# A nanobody against ribosomal protein uL5

The target was the archaeal large ribosomal subunit protein uL5.

Target sequence: MESNQNPMRRIEVDKVVINMGVGESGEKLAKAEKLLAEPAIAGQKPIKIAAKRTIQPFGIKRGEAIACKVTLRGARAHDFLTRVFKIQNKLYMSQFDTSGNFSFGIAEHTDFGIRYDPNVGIFGMDVSVSLKRPGYRIKERRIQRKKVPARHRLTRDECIAFLEKEYGVEVVAE

Starting nanobody, numbered sequentially along the chain: QVQLQESGGGLVQAGGSLRLSCAASGNRFSFLIMGWYRQAPGKEREFVAAIAGTGKTKYADSVKGRFTISRDNAKNTVYLQMNSLKPEDTAVYYCASLQNGYWGQGTQVTVSS

Co-folded model of the target and the binder:
Amino acid sequence: MESNQNPMRRIEVDKVVINMGVGESGEKLAKAEKLLAEPAIAGQKPIKIAAKRTIQPFGIKRGEAIACKVTLRGARAHDFLTRVFKIQNKLYMSQFDTSGNFSFGIAEHTDFGIRYDPNVGIFGMDVSVSLKRPGYRIKERRIQRKKVPARHRLTRDECIAFLEKEYGVEVVAE
Amino acid sequence: QVQLQESGGGLVQAGGSLRLSCAASGNRFSFLIMGWYRQAPGKEREFVAAIAGTGKTKYADSVKGRFTISRDNAKNTVYLQMNSLKPEDTAVYYCASLQNGYWGQGTQVTVSS
Repeated sequence: MESNQNPMRRIEVDKVVINMGVGESGEKLAKAEKLLAEPAIAGQKPIKIAAKRTIQPFGIKRGEAIACKVTLRGARAHDFLTRVFKIQNKLYMSQFDTSGNFSFGIAEHTDFGIRYDPNVGIFGMDVSVSLKRPGYRIKERRIQRKKVPARHRLTRDECIAFLEKEYGVEVVAE
Repeated sequence: QVQLQESGGGLVQAGGSLRLSCAASGNRFSFLIMGWYRQAPGKEREFVAAIAGTGKTKYADSVKGRFTISRDNAKNTVYLQMNSLKPEDTAVYYCASLQNGYWGQGTQVTVSS
């Protein structure tokens, strides 16, 4: 086995946000919260997310809870990504922003091995991943390639290479 | 940071049909409440149709029975099938993400009598 020495600029997972957008409060939201808390998915109690805007066609008022989310960090984030990339092993370039952060959807919670329950139904989720570099201090070590991007931000290409190496994900143009 | 791009507008005779498409960038599409709005010259933008991630739909009374909103979560696309078009349907049609307040650039629909 060859071991790679990592430079001081090693990319890490900053956080993983898992969101279940339900679009209504009440029993359906409670079911979504319960599912998201399952060990097979997040294993952590979610928080409710209130609508930031009134959505008049559906009678949703600003401030009404219509979704839930969990933010995973550290080992929990890594463990989740390992599991989810076995389900979703392909990402598209369009899913990445210019900073290399990315997101993707999982259509059915049963993909995590949770038994289908007709009384609960099917819930999808949105997974948003933020990456970081430990050397975020801009004022020191400007070991730059002469370009002054100024912000020491991750590039999309760097993040894709990291994901392919760390998780075996295939990233394709589309 | 969601980008929305409409297409499918054009000129059509009264009684005709058009299908509008809206492609969304990113992969969060399946959980968004997506909608179509329209704006005729000199008028306020008005609601046309919306579809939640669950598939639940809502329509303005003026288009109910003639327009159908649908979505394809695999393609990150929402559609508006417009049948039995009338001259009063003439407007710029905008795709929107209702929770986030993002709008497309709009596509012109012109219905001639």

Every structure and outcome here came from computation, not measurement.

## The loops around target Phe58

Let's begin with A52Y + K58V, a large predicted setback. In the starting binder, Ala52 in CDR2 rested on target Phe58, and Lys58 lay against target Pro57 and Phe58. The mutant could not be placed reliably, so there were no new contacts to explain the result.

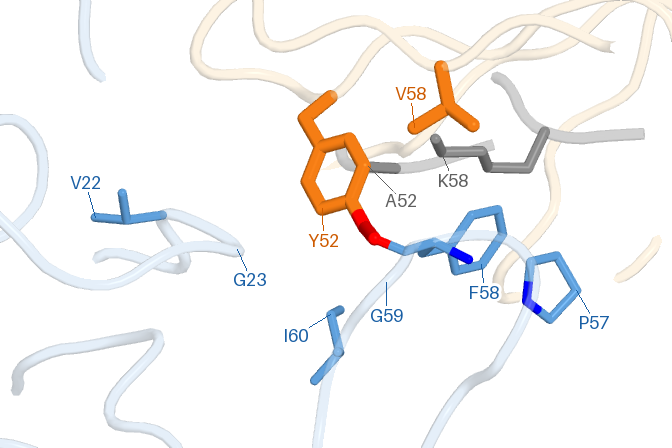
A52Y + K58V near target Pro57 and Phe58, with old side chains gray, new ones orange and target residues blue. Each close-up shows one of several predicted models, with close polar atoms joined by dashes; the discussion ignores those that don't recur across predictions.

With I33F + G53T, predicted affinity was maintained. In CDR1, Phe33 kept isoleucine's contacts with target Ile55 and Phe58 and added Ile60 and Ile66. Thr53 hydrogen-bonded to the backbone of target Gly21, but the binder's Phe31 lost that same residue, perhaps offsetting the gains.

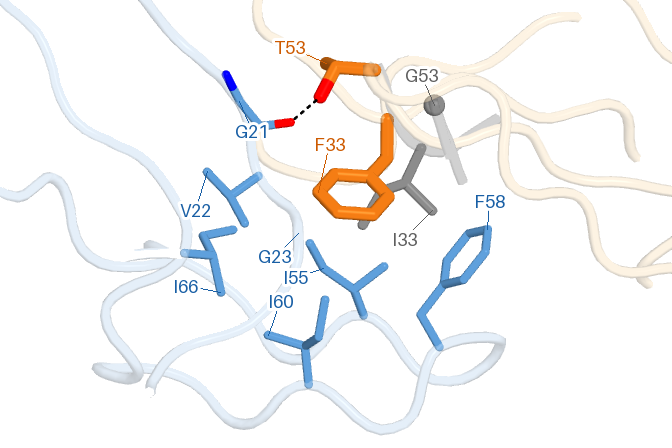
I33F + G53T with target Gly21, Ile55, Phe58, Ile60 and Ile66.

After N27W + A52F, modelled binding deteriorated. Trp27 gave up asparagine's hydrogen bond to target Ser103 and leaned on Ser128. Phe52 reached beyond target Phe58 to Val22, Gly23 and Ile60, but the binder shifted and CDR3 lost contacts with target Ile55 and Pro57. Two bulky rings may have been too much to accommodate.

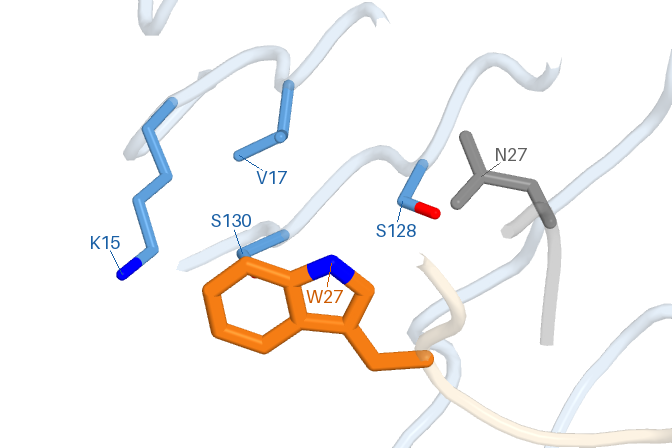
N27W near target Ser128, with the old binder overlaid on the new pose.

For A52L + Q99N, the predicted effect was favorable, and this mutant became the working design. Leu52 kept alanine's contact with target Phe58 and reached Gly23, while in CDR3, Asn99 only grazed the target Ile55 that glutamine had rested on. A medium-sized hydrophobe plausibly suited the Phe58 ring, though the two mutations were not separated.

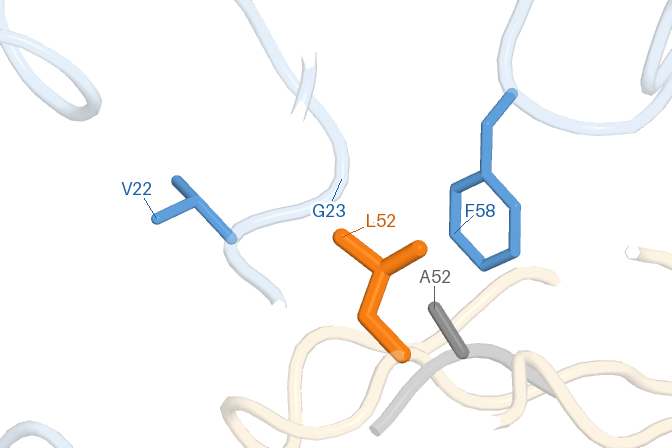
A52L with target Val22, Gly23 and Phe58.

## The binder's three loops across the target surface

R28Y + L52Q + G101S probably left the binder holding on about as tightly, the model suggested. Residue 28 moved its backbone hydrogen bond from target Ser103 to Asp126, and Ser101 settled against target Arg53. Gln52 kept target Phe58 but lost Gly23, so that leucine contact was apparently dispensable here, or compensated.

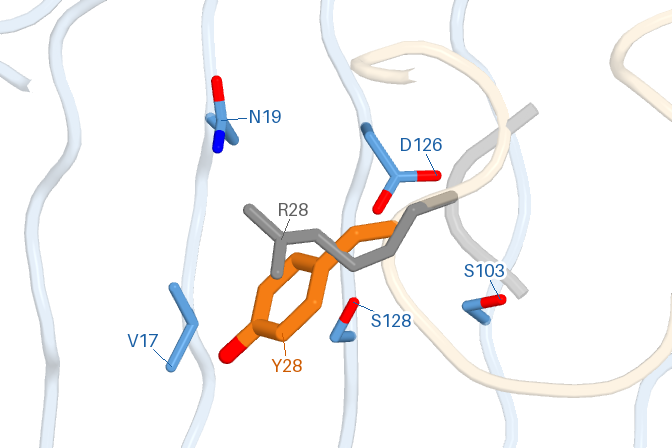
R28Y with target Ser103, Asp126 and Ser128.

What I33F + N99L did, basically, was leave predicted binding as it was. The binder shifted, and Phe33 exchanged target Ile55 and Phe58 for Gly21, Gly23, Ile60 and Ile66. Leu99, like asparagine, only brushed the target. The start of CDR1 gained contacts while Phe31 and Leu52 lost some, which looked like an even trade.

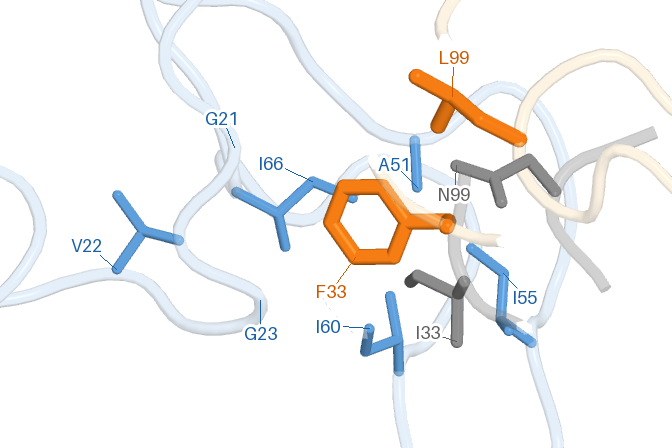
I33F + N99L with target Gly21, Gly23, Ile55, Ile60 and Ile66.

L52P + K56Y + N100Y amounted to a large computed setback. Pro52 held target Phe58 but not Gly23, Tyr56 made only glancing contact, as lysine had, and Tyr100 kept the backbone hydrogen bond to target Arg53. The pose moved, and the binder's Ile33 lost target Ile55. Proline's restricted backbone may have distorted CDR2.

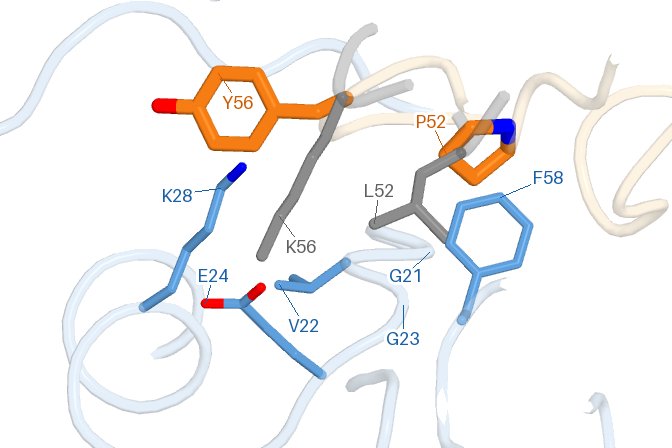
L52P + K56Y with target Gly23, Lys28 and Phe58.

Following I33Y + G53V, predicted affinity increased, giving us a new working design. In a shifted pose, Tyr33 kept target Ile55 and Phe58, added Gly23 and Ile60, and hydrogen-bonded to the Gly23 backbone. Val53, like glycine, hardly engaged the target. Tyrosine plausibly fitted because it offered a ring to the hydrophobic patch and a hydroxyl to the exposed backbone beside it.

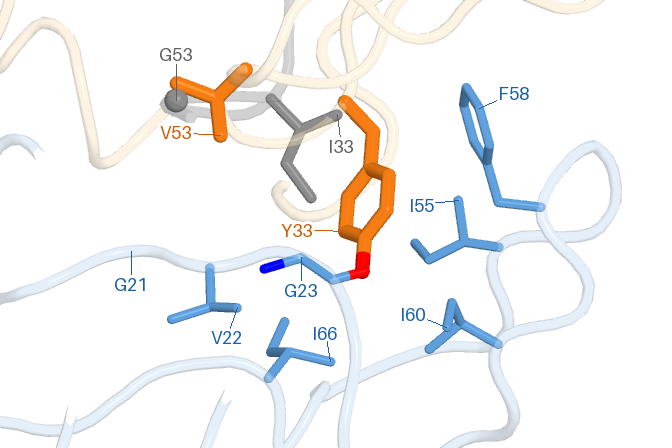
I33Y + G53V with target Gly23, Ile55, Phe58 and Ile60.

## The target's stretch from Asn19 to Gly23

After R28D + L32Y + I51L, modelled binding deteriorated sharply. Arg28 had touched target Gly105, whereas Asp28 just skimmed Ser128. Leu32 had sat on target Gly21 and Ile66; Tyr32 spread further and hydrogen-bonded to Asn19. Residue 51 stayed peripheral. The binder shifted and its Phe29 lost a backbone hydrogen bond to target Asp126, suggesting that CDR1 had been unseated.

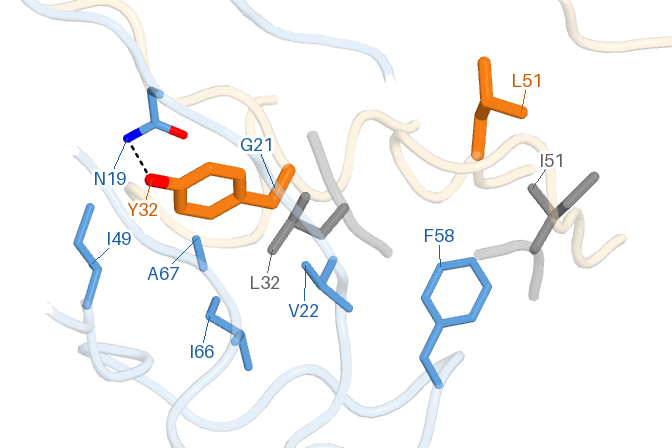
L32Y + I51L with target Asn19, Gly21, Phe58 and Ile66.

For F31L + T54L + N99Q, the predicted effect was strongly favorable, and we carried all three forward. Residue 31 had no stable contact before or after. Leu54 brushed target Val22 and Lys28, as threonine had, plus Ile122 and Phe123. The restored Gln99 took over from Asn100 the backbone hydrogen bond to target Arg53.

Notice the binder's unchanged Arg28: it now hydrogen-bonded to the backbones of target Gly21 and Gly124. The benefit may thus have been indirect, and no single mutation could be credited.

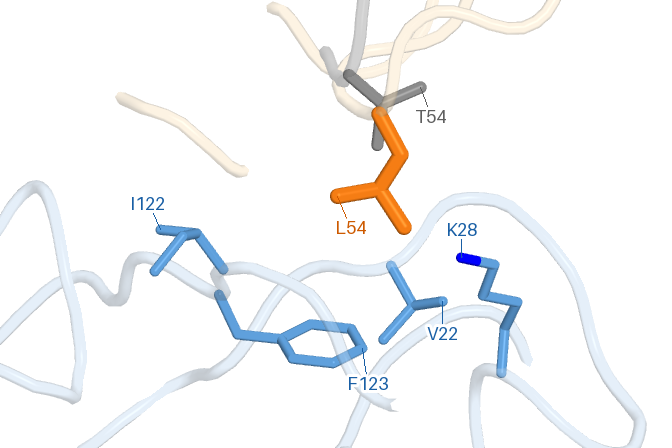
T54L with target Val22, Lys28, Ile122 and Phe123.

S30G + Y33F + L52N probably left the binder gripping far less tightly, by the prediction. Residue 30 stayed off the target. Phe33 kept tyrosine's packing but, lacking the hydroxyl, lost the hydrogen bond to target Gly23. Asn52 lost Gly23 too, and the binder's Arg28 let go of target Gly21. This fitted a role for the hydroxyl without isolating it.

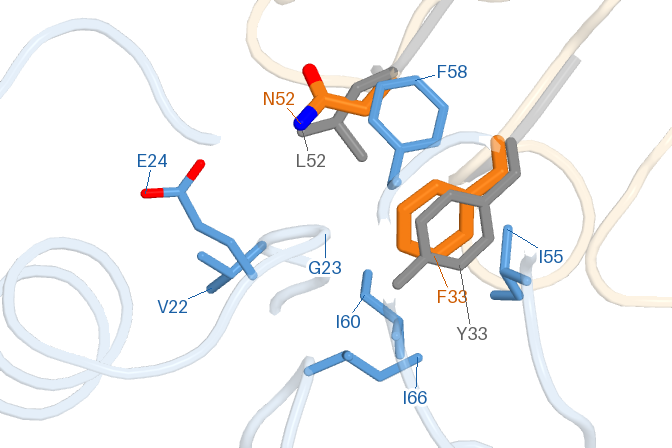
Y33F + L52N with target Gly23, Ile55, Phe58 and Ile60.

What L54I + L98Y did was reduce predicted binding. Ile54 turned leucine's light touches into packing on target Glu24 and Lys28, and Tyr98 covered target Ile55 and Pro57 as leucine had. Locally that looked harmless, but the binder's Arg28 lost its bonds to target Gly21 and Gly124, a likelier explanation.

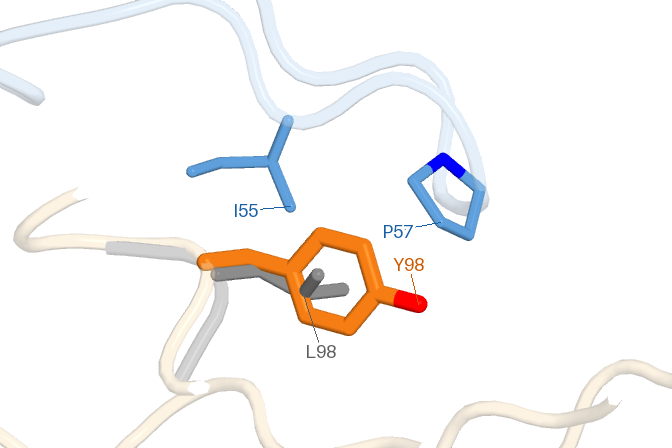
L98Y with target Ile55 and Pro57.

## CDR1 and its neighbors near target Asp126

F29Y + L32Y + L98Y came out as a large predicted setback. Phe29 had nestled among target Asn19, Ile49, Ile66 and Ala67, while Tyr29 merely grazed Asn19 and Ser128. Tyr32 left target Val22 and Gly23 and took up much of that site. In the shifted pose, Tyr98 lost target Pro57 and Arg28 again lost its glycine partners. The snug, largely nonpolar site may have had no room for a hydroxyl on residue 29.

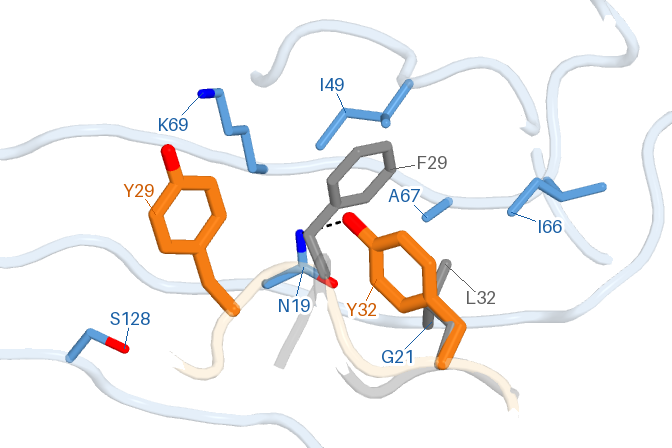
F29Y + L32Y near target Asn19, Ile49, Ile66 and Ala67, with the old binder overlaid on the new pose.

With R28D + L54W, computed affinity decreased steeply. Trp54 gained a hydrogen bond to the backbone of target Val22, but Asp28 lost arginine's bonds to target Gly21, Gly124 and Asp126. Aspartate is short and cannot donate hydrogen bonds to backbone carbonyls, so it was presumably a poor substitute.

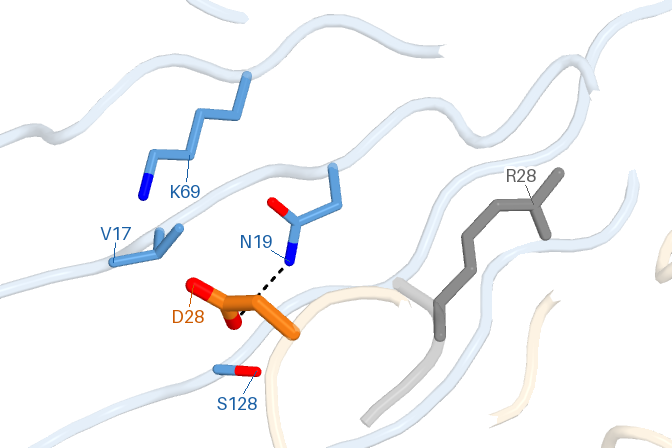
R28D near target Val17, Asn19 and Ser128, with the old binder overlaid on the new pose.

After L31F + L52I + L54G, predicted binding deteriorated badly. The pose changed, and residue 31, previously free, made a backbone hydrogen bond to target Asp126. Ile52 kept target Phe58 without Gly23, Gly54 had no side chain to replace leucine's light contacts, and Arg28 lost target Gly21. The leucines may have been helping to position the loops.

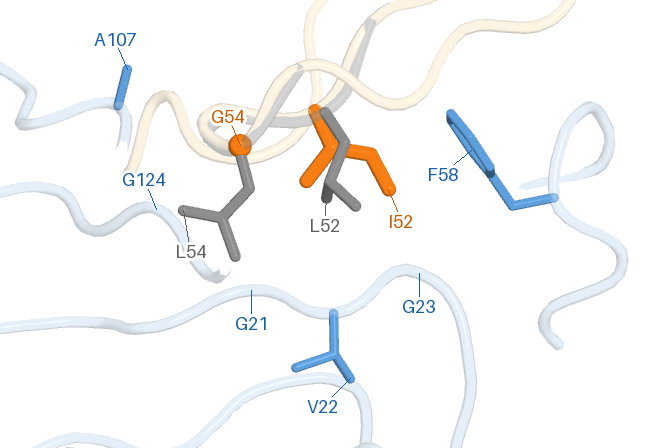
L52I + L54G near target Gly23, Phe58 and Gly124, with the old binder overlaid on the new pose.

For L32T + Y33M, the modelled effect was strongly unfavorable. Of leucine's target partners, Gly21, Val22, Gly23 and Ile66, Thr32 kept only Val22. Met33 reached target Ile66 but lost Phe58 and the Gly23 hydrogen bond, and Arg28 slipped off target Gly21. These side chains probably filled the center of the site less well.

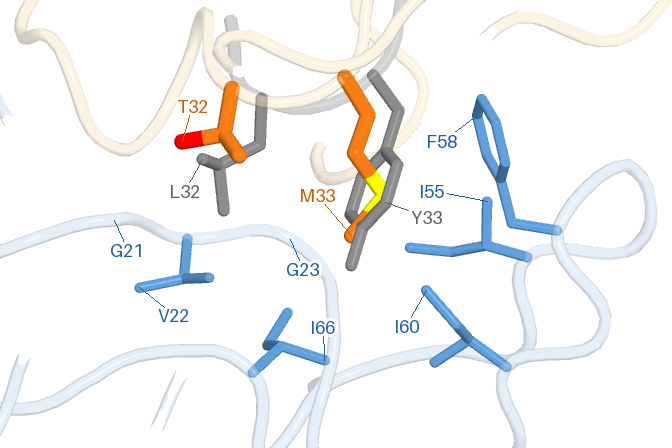
L32T + Y33M with target Gly21, Val22, Gly23, Phe58 and Ile66.

L52S + L54P + L98H probably left the binder much more loosely attached, according to the model. Ser52 lost target Gly23, Pro54 no longer brushed target Ile122 and Phe123, and His98 kept leucine's contacts with target Ile55 and Pro57. Both Arg28 bonds to the target glycines disappeared, as did Phe29's bond to target Asp126, again suggesting that changes elsewhere could unsettle CDR1.

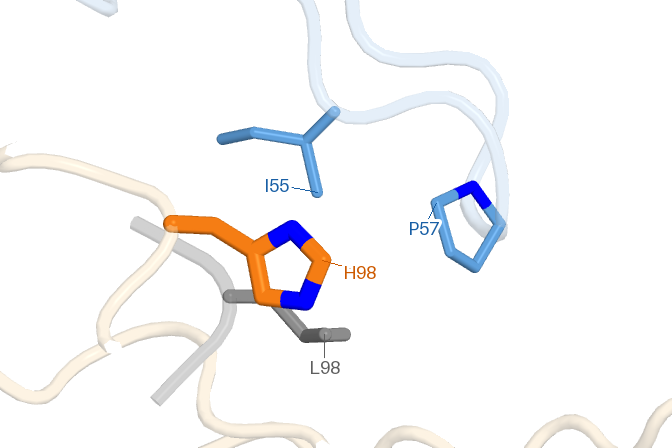
L98H with target Ile55 and Pro57.

## The whole interface

The best design was the one reached with F31L + T54L + N99Q. Relative to the start it carried F31L + I33Y + A52L + G53V + T54L, and it was predicted to bind far better, with a confidently modelled interface.

Final sequence: QVQLQESGGGLVQAGGSLRLSCAASGNRFSLLYMGWYRQAPGKEREFVAAILVLGKTKYADSVKGRFTISRDNAKNTVYLQMNSLKPEDTAVYYCASLQNGYWGQGTQVTVSS

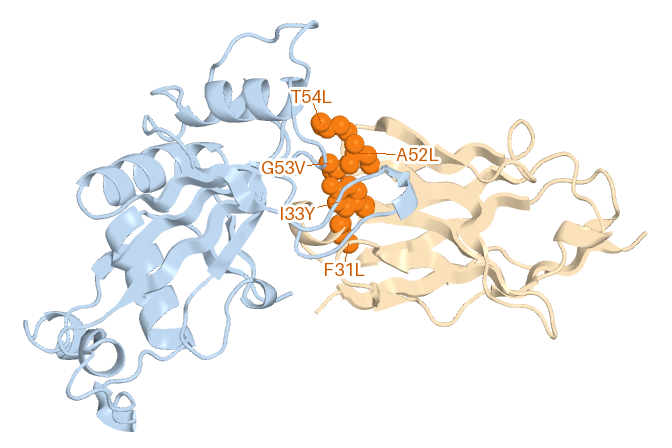
The final complex, with the target pale blue, the binder pale orange and side chains that differ from the start as orange spheres.

So what did this target want? The predictions favored an interface carried mainly by CDR1. Arg28 supplied a long hydrogen-bond donor for the backbones of target Gly21 and Gly124, and Phe29 a plain aromatic ring for the site around target Ile49, Ile66 and Ala67. Leu32 laid a medium-sized hydrophobe over target Gly21 to Gly23. Tyr33 combined a ring for target Ile55, Phe58 and Ile60 with a hydroxyl for the Gly23 backbone.

Around that core, the predictions favored leucine at binder position 52, against target Phe58, and at 98, against target Ile55 and Pro57. The binder's Phe47, Ala50, Lys56 and Lys58 completed the cover of target Pro57 and Phe58. Leucines at 31 and 54 belonged to the best combination despite making little direct contact.

The predictions disfavored mutants with aspartate at binder position 28, tyrosine at 29, 32 or 98, an aromatic ring at 52, or proline at 52 or 54, although these always came with other mutations. Above all, they favored preserving Arg28's hydrogen bonds: once those had formed, every mutant that broke them fared worse, whatever new contacts it made.